# Shaping a minibinder against an HMA domain

## The starting design

The starting design is a 93-residue minibinder that lays its β-sheet across a helix of the target, an HMA domain-containing protein from Bacteroidota.

Target sequence: MVEVFATNVQEVAKANRLVAVLERHLPGCRINFDLEDCDRILRVEGPIFNTSQVLQLVAKNGVKCCVLE

Starting binder sequence: MSEVEKIMIALAPIILKILEELKKKKEIVTYTFELKDSNGKTLDFILKVDGEKNKASLAYFEGDDVPYFIIIDGNVYTLYDGNDKIIEERVIQ

Predicted starting complex, target first:
């Protein structure tokens, strides 16, 4: 299962914090940010996970986030 | 400075040593672990060490919150508070 999200994250520190939060809630998933992309891409890959949970966790940390596709 | 912040700063040299070993293998490893503070309180941590990018991050959790967070980039650590404000940035001795 792979989901890709556009975000408004601009800072490396916030991206790394979000990865830590997501890893705590989604063990076994690979979680990456591509801040070089104009959409500040968050990619989550792994076994079955709840996309709504990802959106809620990201929003709770003050980041706008939407599913791409 | 709180006891948790001092603990996290004290971990920075150890994390750098782990990063140097994983860099040789170009490995990325995530460690989930707990420590006890001086009052016996359990402190929850997640450490991600990226030997490919030569970076590490240490997150301290209180429930779903991350009140303190360290990034190690090369031989420098940066300690952030829960609002992503820099508390301290130093070269790791």
């Amino acid at each position: 299962m792979v989901e890709v999200f556009a975000t408004n994250v601009q800072e490396v520190a916030k991206a790394n914090r979000l990865v830590a939060v997501l890893e705590r809630h989604l063990p076994g998933c690979r979680i990456n940010f591509d801040l070089e992309d104009c959409d500040r891409i968050l990619r989550v890959e792994g076994p079955i996970f709840n996309t709504s949970q990802v959106l809620q966790l990201v929003a709770k940390n003050g980041v706008k986030c939407c599913v791409l596709e | 400075m709180s006891e948790v912040e001092k603990i996290m700063i004290a971990l920075a040299p150890i994390i750098l040593k782990i990063l140097e070993e994983l860099k040789k293998k170009k490995e990325i490893v995530t460690y989930t672990f707990e420590l006890k503070d001086s009052n016996g309180k359990t402190l929850d941590f997640i450490l991600k060490v990226d030997g490919e990018k030569n970076k590490a991050s240490l997150a301290y959790f209180e429930g779903d919150d991350v009140p303190y967070f360290i990034i190690i980039d090369g031989n420098v650590y940066t300690l952030y508070d829960g609002n992503d404000k820099i508390i301290e940035e130093r070269v790791i001795q």

Binder Phe61 rests on target Ala20, Val21 and Arg24, while binder Phe69, Ile71 and Tyr80 cover target Ala13, Asn16 and Arg17. Salt bridges join binder Asp44 to target Arg24, Lys48 to Glu23, Asp64 to Lys60, and Asp84 to Lys14 and Arg17.

All structures and binding changes here are computed, and none has been confirmed by measurement. Mutations are always in the binder, and each variant is made from, and compared with, the best design so far.

## The sheet and its flanking charges

Problem: Are Ser57His and Ile71Gln together likely to be harmful to binding?

Solution: No, likely beneficial, and this variant becomes the best design so far. On strand 3, Ser57 has no steady contact, whereas the longer histidine just reaches target Asn16, Val19 and Ala20. On strand 4, Gln71 trades packing on target Ala13 for a hydrogen bond to Asn16. Either could explain the gain.

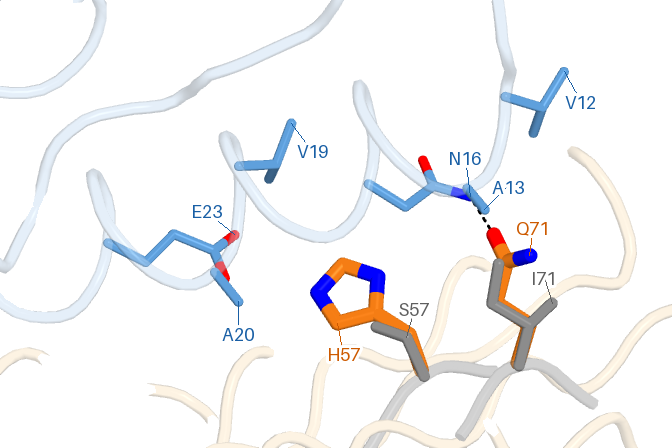
Ser57His and Ile71Gln near target Ala13, Asn16, Val19 and Ala20, with old side chains gray, new ones orange and target residues blue. The close-ups each come from a single predicted structure, whose polar contacts are dashed; the description keeps to bonds found in a majority of the models.

Problem: Is the Asp44His, Asp84Gly variant predicted to be a stronger binder?

Solution: No, it is predicted to be weaker, and is set aside. Strand 2 loses its salt bridge to target Arg24, and the loop at 84 loses those to Lys14 and Arg17. Binder Asp81 also stops bonding to Arg17. Removing two acids from opposite a basic surface probably accounts for the loss.

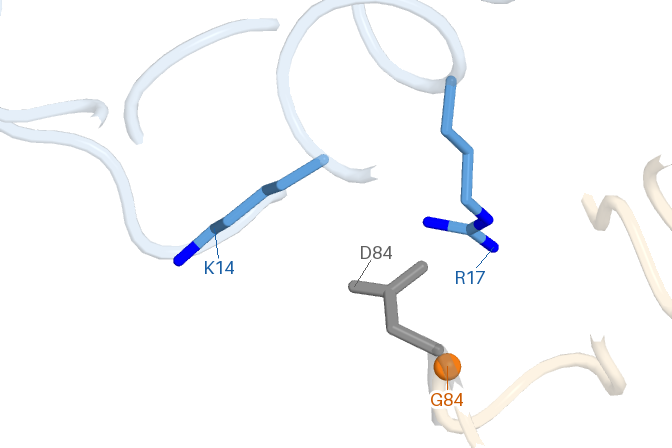
Asp84Gly beside target Lys14 and Arg17.

Problem: Do Asp44Arg and Phe61Leu reduce the binder's predicted affinity?

Solution: Yes, greatly, and the variant is dropped. No reliable bound arrangement emerges, so its contacts are unknown. Arginine plausibly repels target Arg24, the former partner of Asp44, while leucine offers Ala20 and Val21 less surface than the phenylalanine on strand 3.

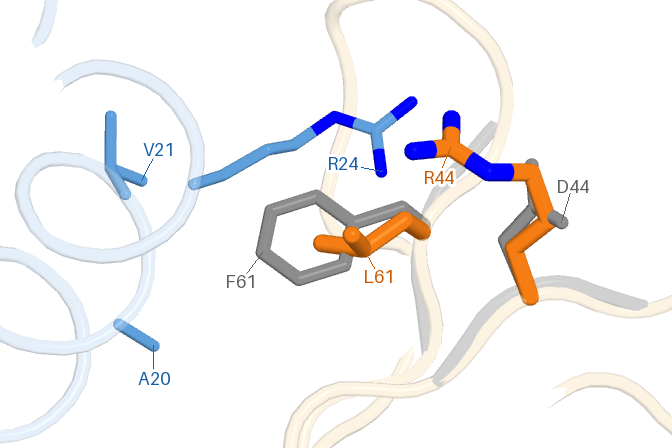
Phe61Leu and Asp44Arg overlaid on the earlier design's pose, with target Ala20, Val21 and Arg24.

Problem: Say whether Asp44Lys with Phe61Tyr raises predicted binding.

Solution: It doesn't; it lowers it sharply, and the variant is discarded. Again the binder cannot be placed with confidence. Position 61 stays aromatic, so the shared positive charge near target Arg24 is a natural suspect, though tyrosine's hydroxyl may also suit the nonpolar patch poorly.

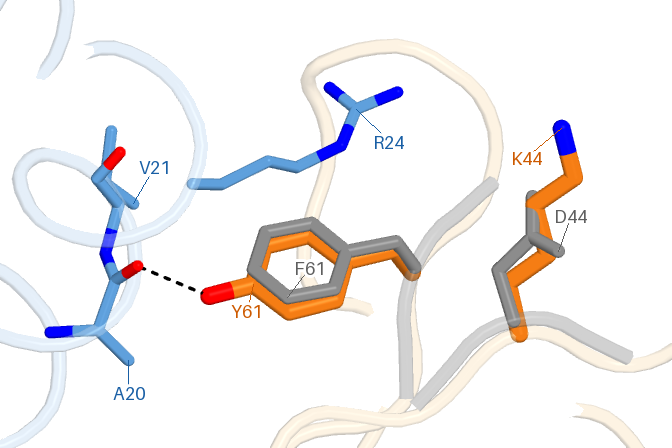
Phe61Tyr and Asp44Lys near target Ala20, Val21 and Arg24.

## Along the target helix

Problem: Label the Phe69Leu, Gly82Glu variant as a predicted gain, loss or neutral change in binding.

Solution: Gain, and both mutations are carried forward. On strand 4, Phe69 presses on target Asn16 and Arg17; leucine only brushes these and Ala13. Loop residue 82 grazes Arg17 before and after. Binder Val66 now packs against Arg17, and Asp84 against Ala13 and Lys14. The smaller side chain may let its neighbors settle closer, or the added acid may complement the basic surface.

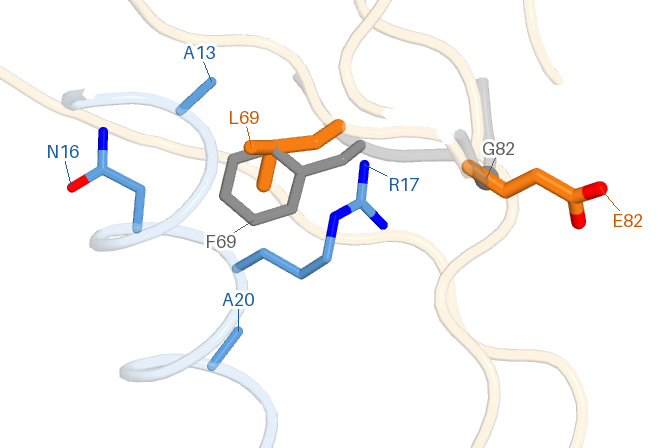
Phe69Leu and Gly82Glu near target Ala13, Asn16, Arg17 and Ala20.

Problem: In what direction, if any, would His57Tyr and Ala59Ser move predicted binding?

Solution: Steeply downward, so neither is kept. His57 by now lies against target Asn16 and Val19, but tyrosine retains only Asn16, and binder Thr30 loses its hydrogen bond to target Glu23. Serine, like Ala59, only skims target Ala20. The larger ring may fit badly, or the serine hydroxyl may be poorly satisfied beside a methyl group.

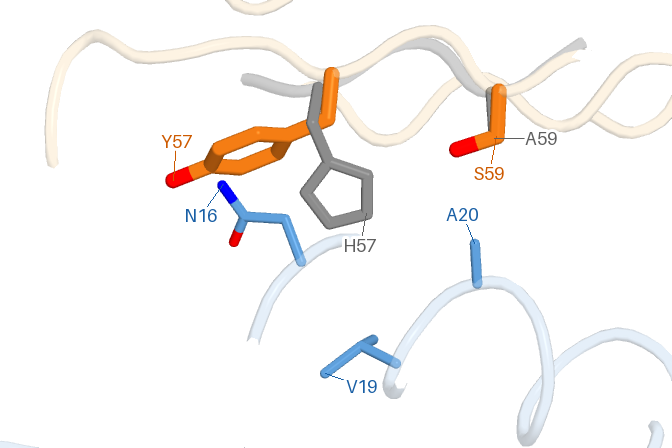
His57Tyr and Ala59Ser facing target Asn16, Val19 and Ala20.

Problem: Are Phe61Leu and Val66Ser likely to be harmful to binding?

Solution: Yes, likely harmful, and they are left behind. Leu61 still covers target Ala20, Val21 and Arg24, and Ser66, in a loop, keeps the packing and backbone hydrogen bond to Arg17. Elsewhere some packing is added, but the Thr30 bond and His57's contact with target Val19 disappear. The contacts give no clear explanation, though both replacements offer less hydrophobic surface.

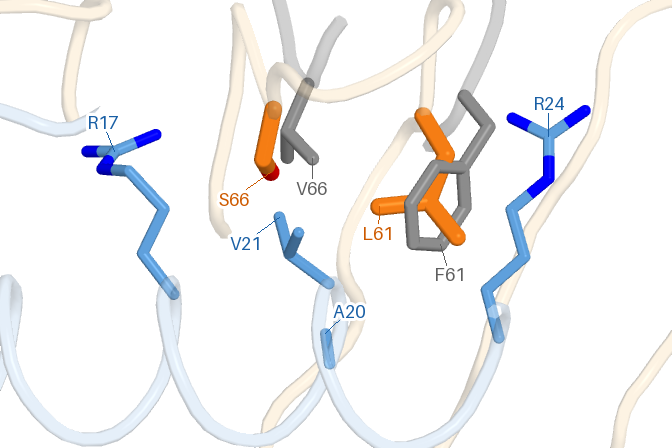
Phe61Leu and Val66Ser with target Arg17, Ala20, Val21 and Arg24.

Problem: Is the Gln71Glu, Asp84Trp variant expected to bind more strongly?

Solution: No, it is expected to be far weaker, and is not retained. Glu71 preserves the hydrogen bond to target Asn16. Tryptophan lies on target Ala13, Lys14 and Arg17 but cannot form aspartate's salt bridges, and binder Lys48 loses its own to target Glu23. Bulk seems a poor substitute for charge pairing, although the new acid at 71 may also cost something.

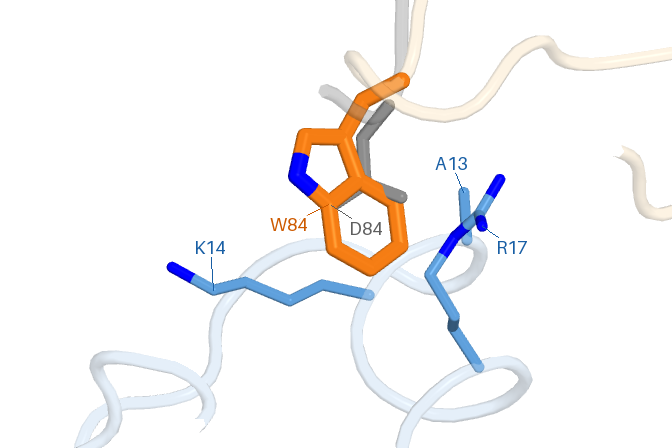
Asp84Trp against target Ala13, Lys14 and Arg17.

Problem: Do Ile46Asn and Glu82Asp reduce the modelled affinity for the target?

Solution: Yes, they reduce it, and are not adopted. On strand 2, Ile46 packs against target Arg24; asparagine instead hydrogen-bonds to Glu23. Residue 82 remains marginal to target Arg17. Although binder Gln71 gains contact with target Ala13, an exposed hydrogen bond, competing with water, may not repay the lost nonpolar packing.

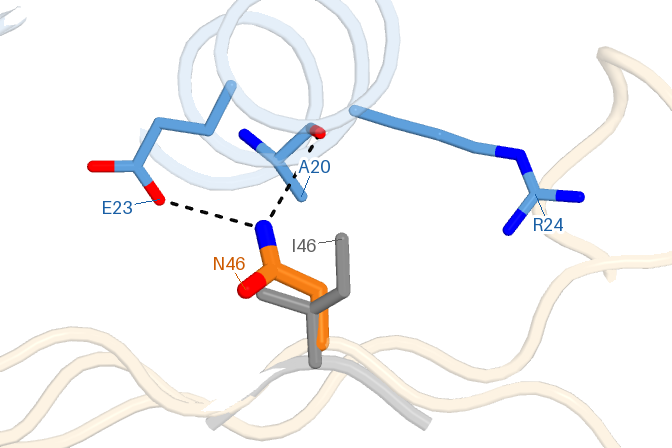
Ile46Asn near target Ala20, Glu23 and Arg24.

## The rim of the interface

Problem: Say whether Asp44Glu with Asp84Asn raises computed binding.

Solution: It doesn't; computed binding is about flat, so the best design so far stands. Asp44 is only just in reach of target Arg24 here, and the longer glutamate forms a salt bridge. Asn84 gives up the bridges to target Lys14 and Arg17 but hydrogen-bonds to Arg17 and still touches Ala13. A gain and a loss may cancel, or both changes may be mild.

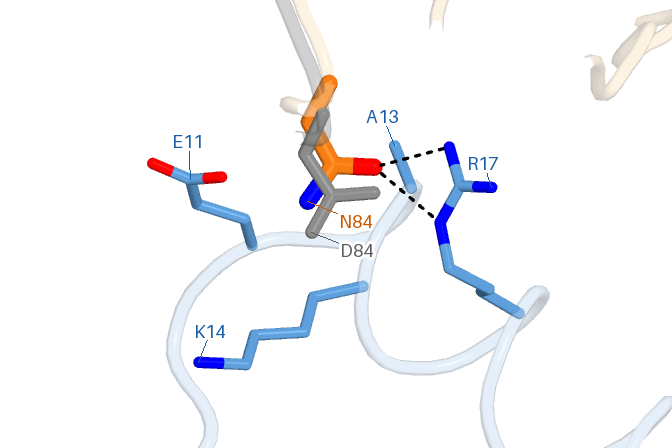
Asp84Asn near target Glu11, Ala13, Lys14 and Arg17.

Problem: Is the Lys53Ala, Tyr80Trp variant a predicted gain, loss or neutral change in binding?

Solution: A loss, and it goes no further. Shortening loop residue Lys53 removes a glancing contact with target Phe33. On strand 5, tryptophan sits on target Ala13 just as tyrosine does. Neighboring contacts shuffle, with His57 gaining a bond to target Glu23 but losing its packing on Asn16. No single cause stands out.

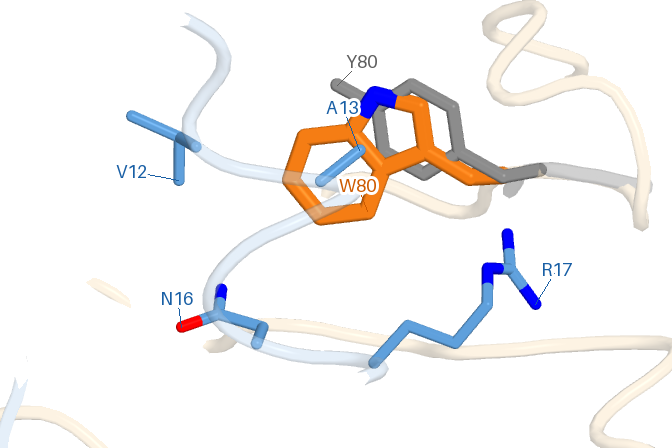
Tyr80Trp near target Val12, Ala13, Asn16 and Arg17.

Problem: In what direction, if any, would Lys23His and Gln71Ile move predicted binding?

Solution: Upward, making this the best design so far. Binder position 23, in helix 1, has no steady target contact with either side chain. The restored Ile71 exchanges a hydrogen bond to target Asn16 for packing on Val12 and Asn16, while binder Leu69 and Lys48 also pack more closely. Nonpolar contact at 71 is the likelier cause, which hints that His57 drove the first variant's gain, but neither is tested alone.

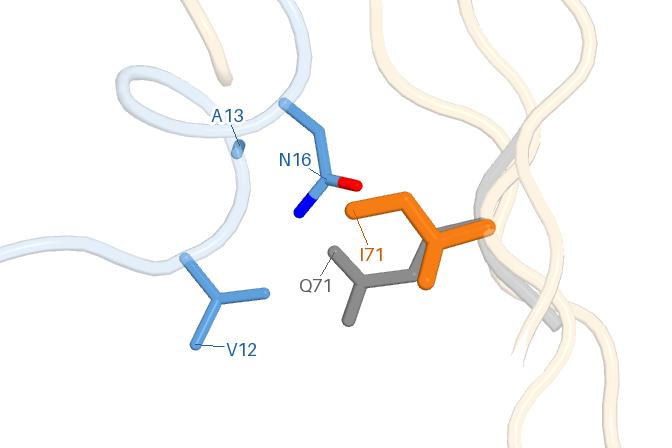
Gln71Ile beside target Val12, Ala13 and Asn16.

## The face of the sheet and the adjoining loop

Problem: Are His57Ser and Ile71Ser likely to be harmful to binding?

Solution: Yes, likely harmful, so His57 and Ile71 stay. Histidine here hydrogen-bonds to target Asn16 and Glu23 and packs on Asn16 and Val19; serine keeps only the Asn16 packing. Ser71 bonds to Asn16 but leaves Val12, and binder Asp64 loses its salt bridge to target Lys60. Two short side chains probably leave the helix underpacked.

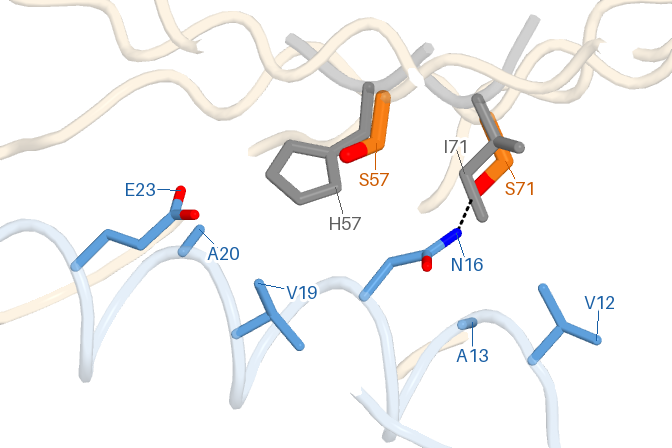
His57Ser and Ile71Ser facing target Val12, Asn16, Val19 and Glu23.

Problem: Is the Asp81Pro, Asp84Gly variant a stronger binder in the predictions?

Solution: No, it is predicted to be much weaker, and is rejected. Pro81 retains the backbone hydrogen bond to target Arg17, but Gly84 loses both the salt bridges to Lys14 and Arg17 and the packing on Ala13 and Lys14. The loop sheds two negative charges, and proline and glycine may also alter its shape.

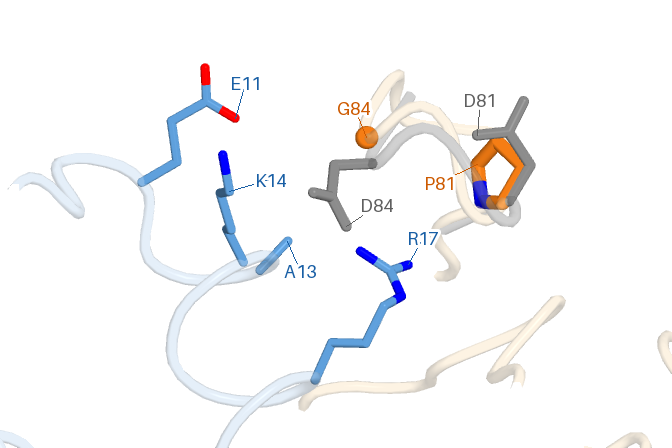
Asp84Gly and Asp81Pro near target Ala13, Lys14 and Arg17.

Problem: Do Lys48His and Phe61Glu reduce the expected affinity?

Solution: Yes, the expected drop is large, and neither is kept. On strand 2, His48 hydrogen-bonds to target Glu23 but lacks lysine's salt bridge and its bond to the Ile31 backbone. Glu61 gains a salt bridge to target Arg24 while abandoning Ala20 and Val21. The new ion pair apparently cannot offset these losses.

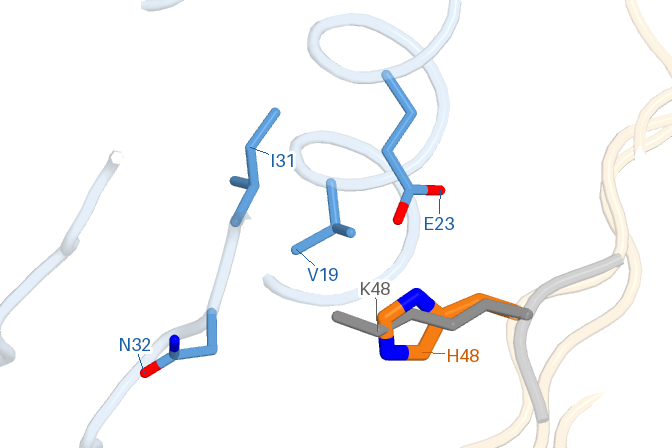
Lys48His near target Val19, Glu23, Ile31 and Asn32.

Problem: Say whether Ile46Met with Phe61Ala raises predicted binding.

Solution: It doesn't; it lowers it heavily, and the best design so far is unchanged. Methionine shifts the packing at 46 from target Glu23 and Arg24 to Ala20 and Glu23. Ala61 reaches only Arg24, and His57 loses its bond to target Asn16. Flexible methionine probably cannot fill the space the ring leaves.

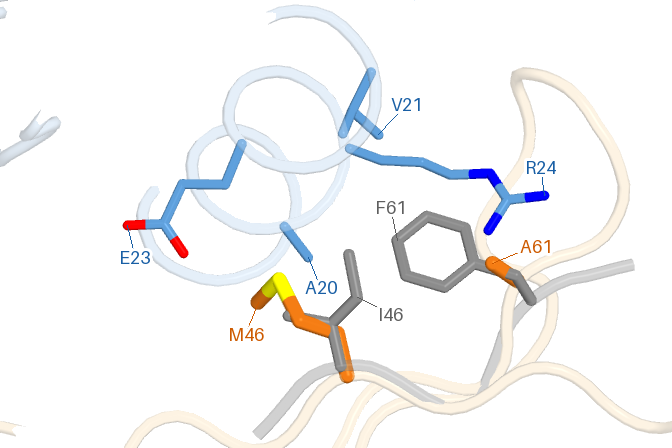
Ile46Met and Phe61Ala with target Ala20, Val21, Glu23 and Arg24.

## What the target wants from a binder

The overall best design carries Lys23His, Ser57His, Phe69Leu and Gly82Glu, with Ile71 restored. Its interface is confidently modelled, and it is predicted to bind far better than the start.

Final binder sequence: MSEVEKIMIALAPIILKILEELHKKKEIVTYTFELKDSNGKTLDFILKVDGEKNKAHLAYFEGDDVPYLIIIDGNVYTLYDENDKIIEERVIQ

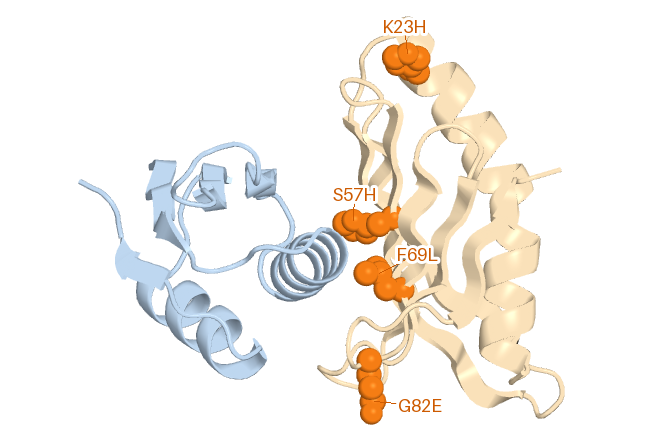
The final complex, with the target pale blue, the binder pale orange and side chains that differ from the start as orange spheres.

Mutations come in pairs, so individual preferences are inferences. The predictions favor a well-packed center: binder Phe61 over target Ala20, Val21 and Arg24, Ile46 against Glu23 and Arg24, Leu69 along Ala13, Asn16 and Arg17, and Ile71 on Val12 and Asn16. Binder Val66 and Tyr80 extend this cover, and histidine at 57 supplies both packing and hydrogen bonds.

Around that center, they favor complementary charge: an acid at binder position 44 for target Arg24, Lys48 for Glu23, and Asp84 for Lys14 and Arg17, although asparagine at 84 is tolerated alongside Glu44. They disfavor positive charge at 44, glycine or tryptophan at 84, tyrosine at 57, replacing Phe61, and trading nonpolar packing at 46 or 71 for a lone hydrogen bond.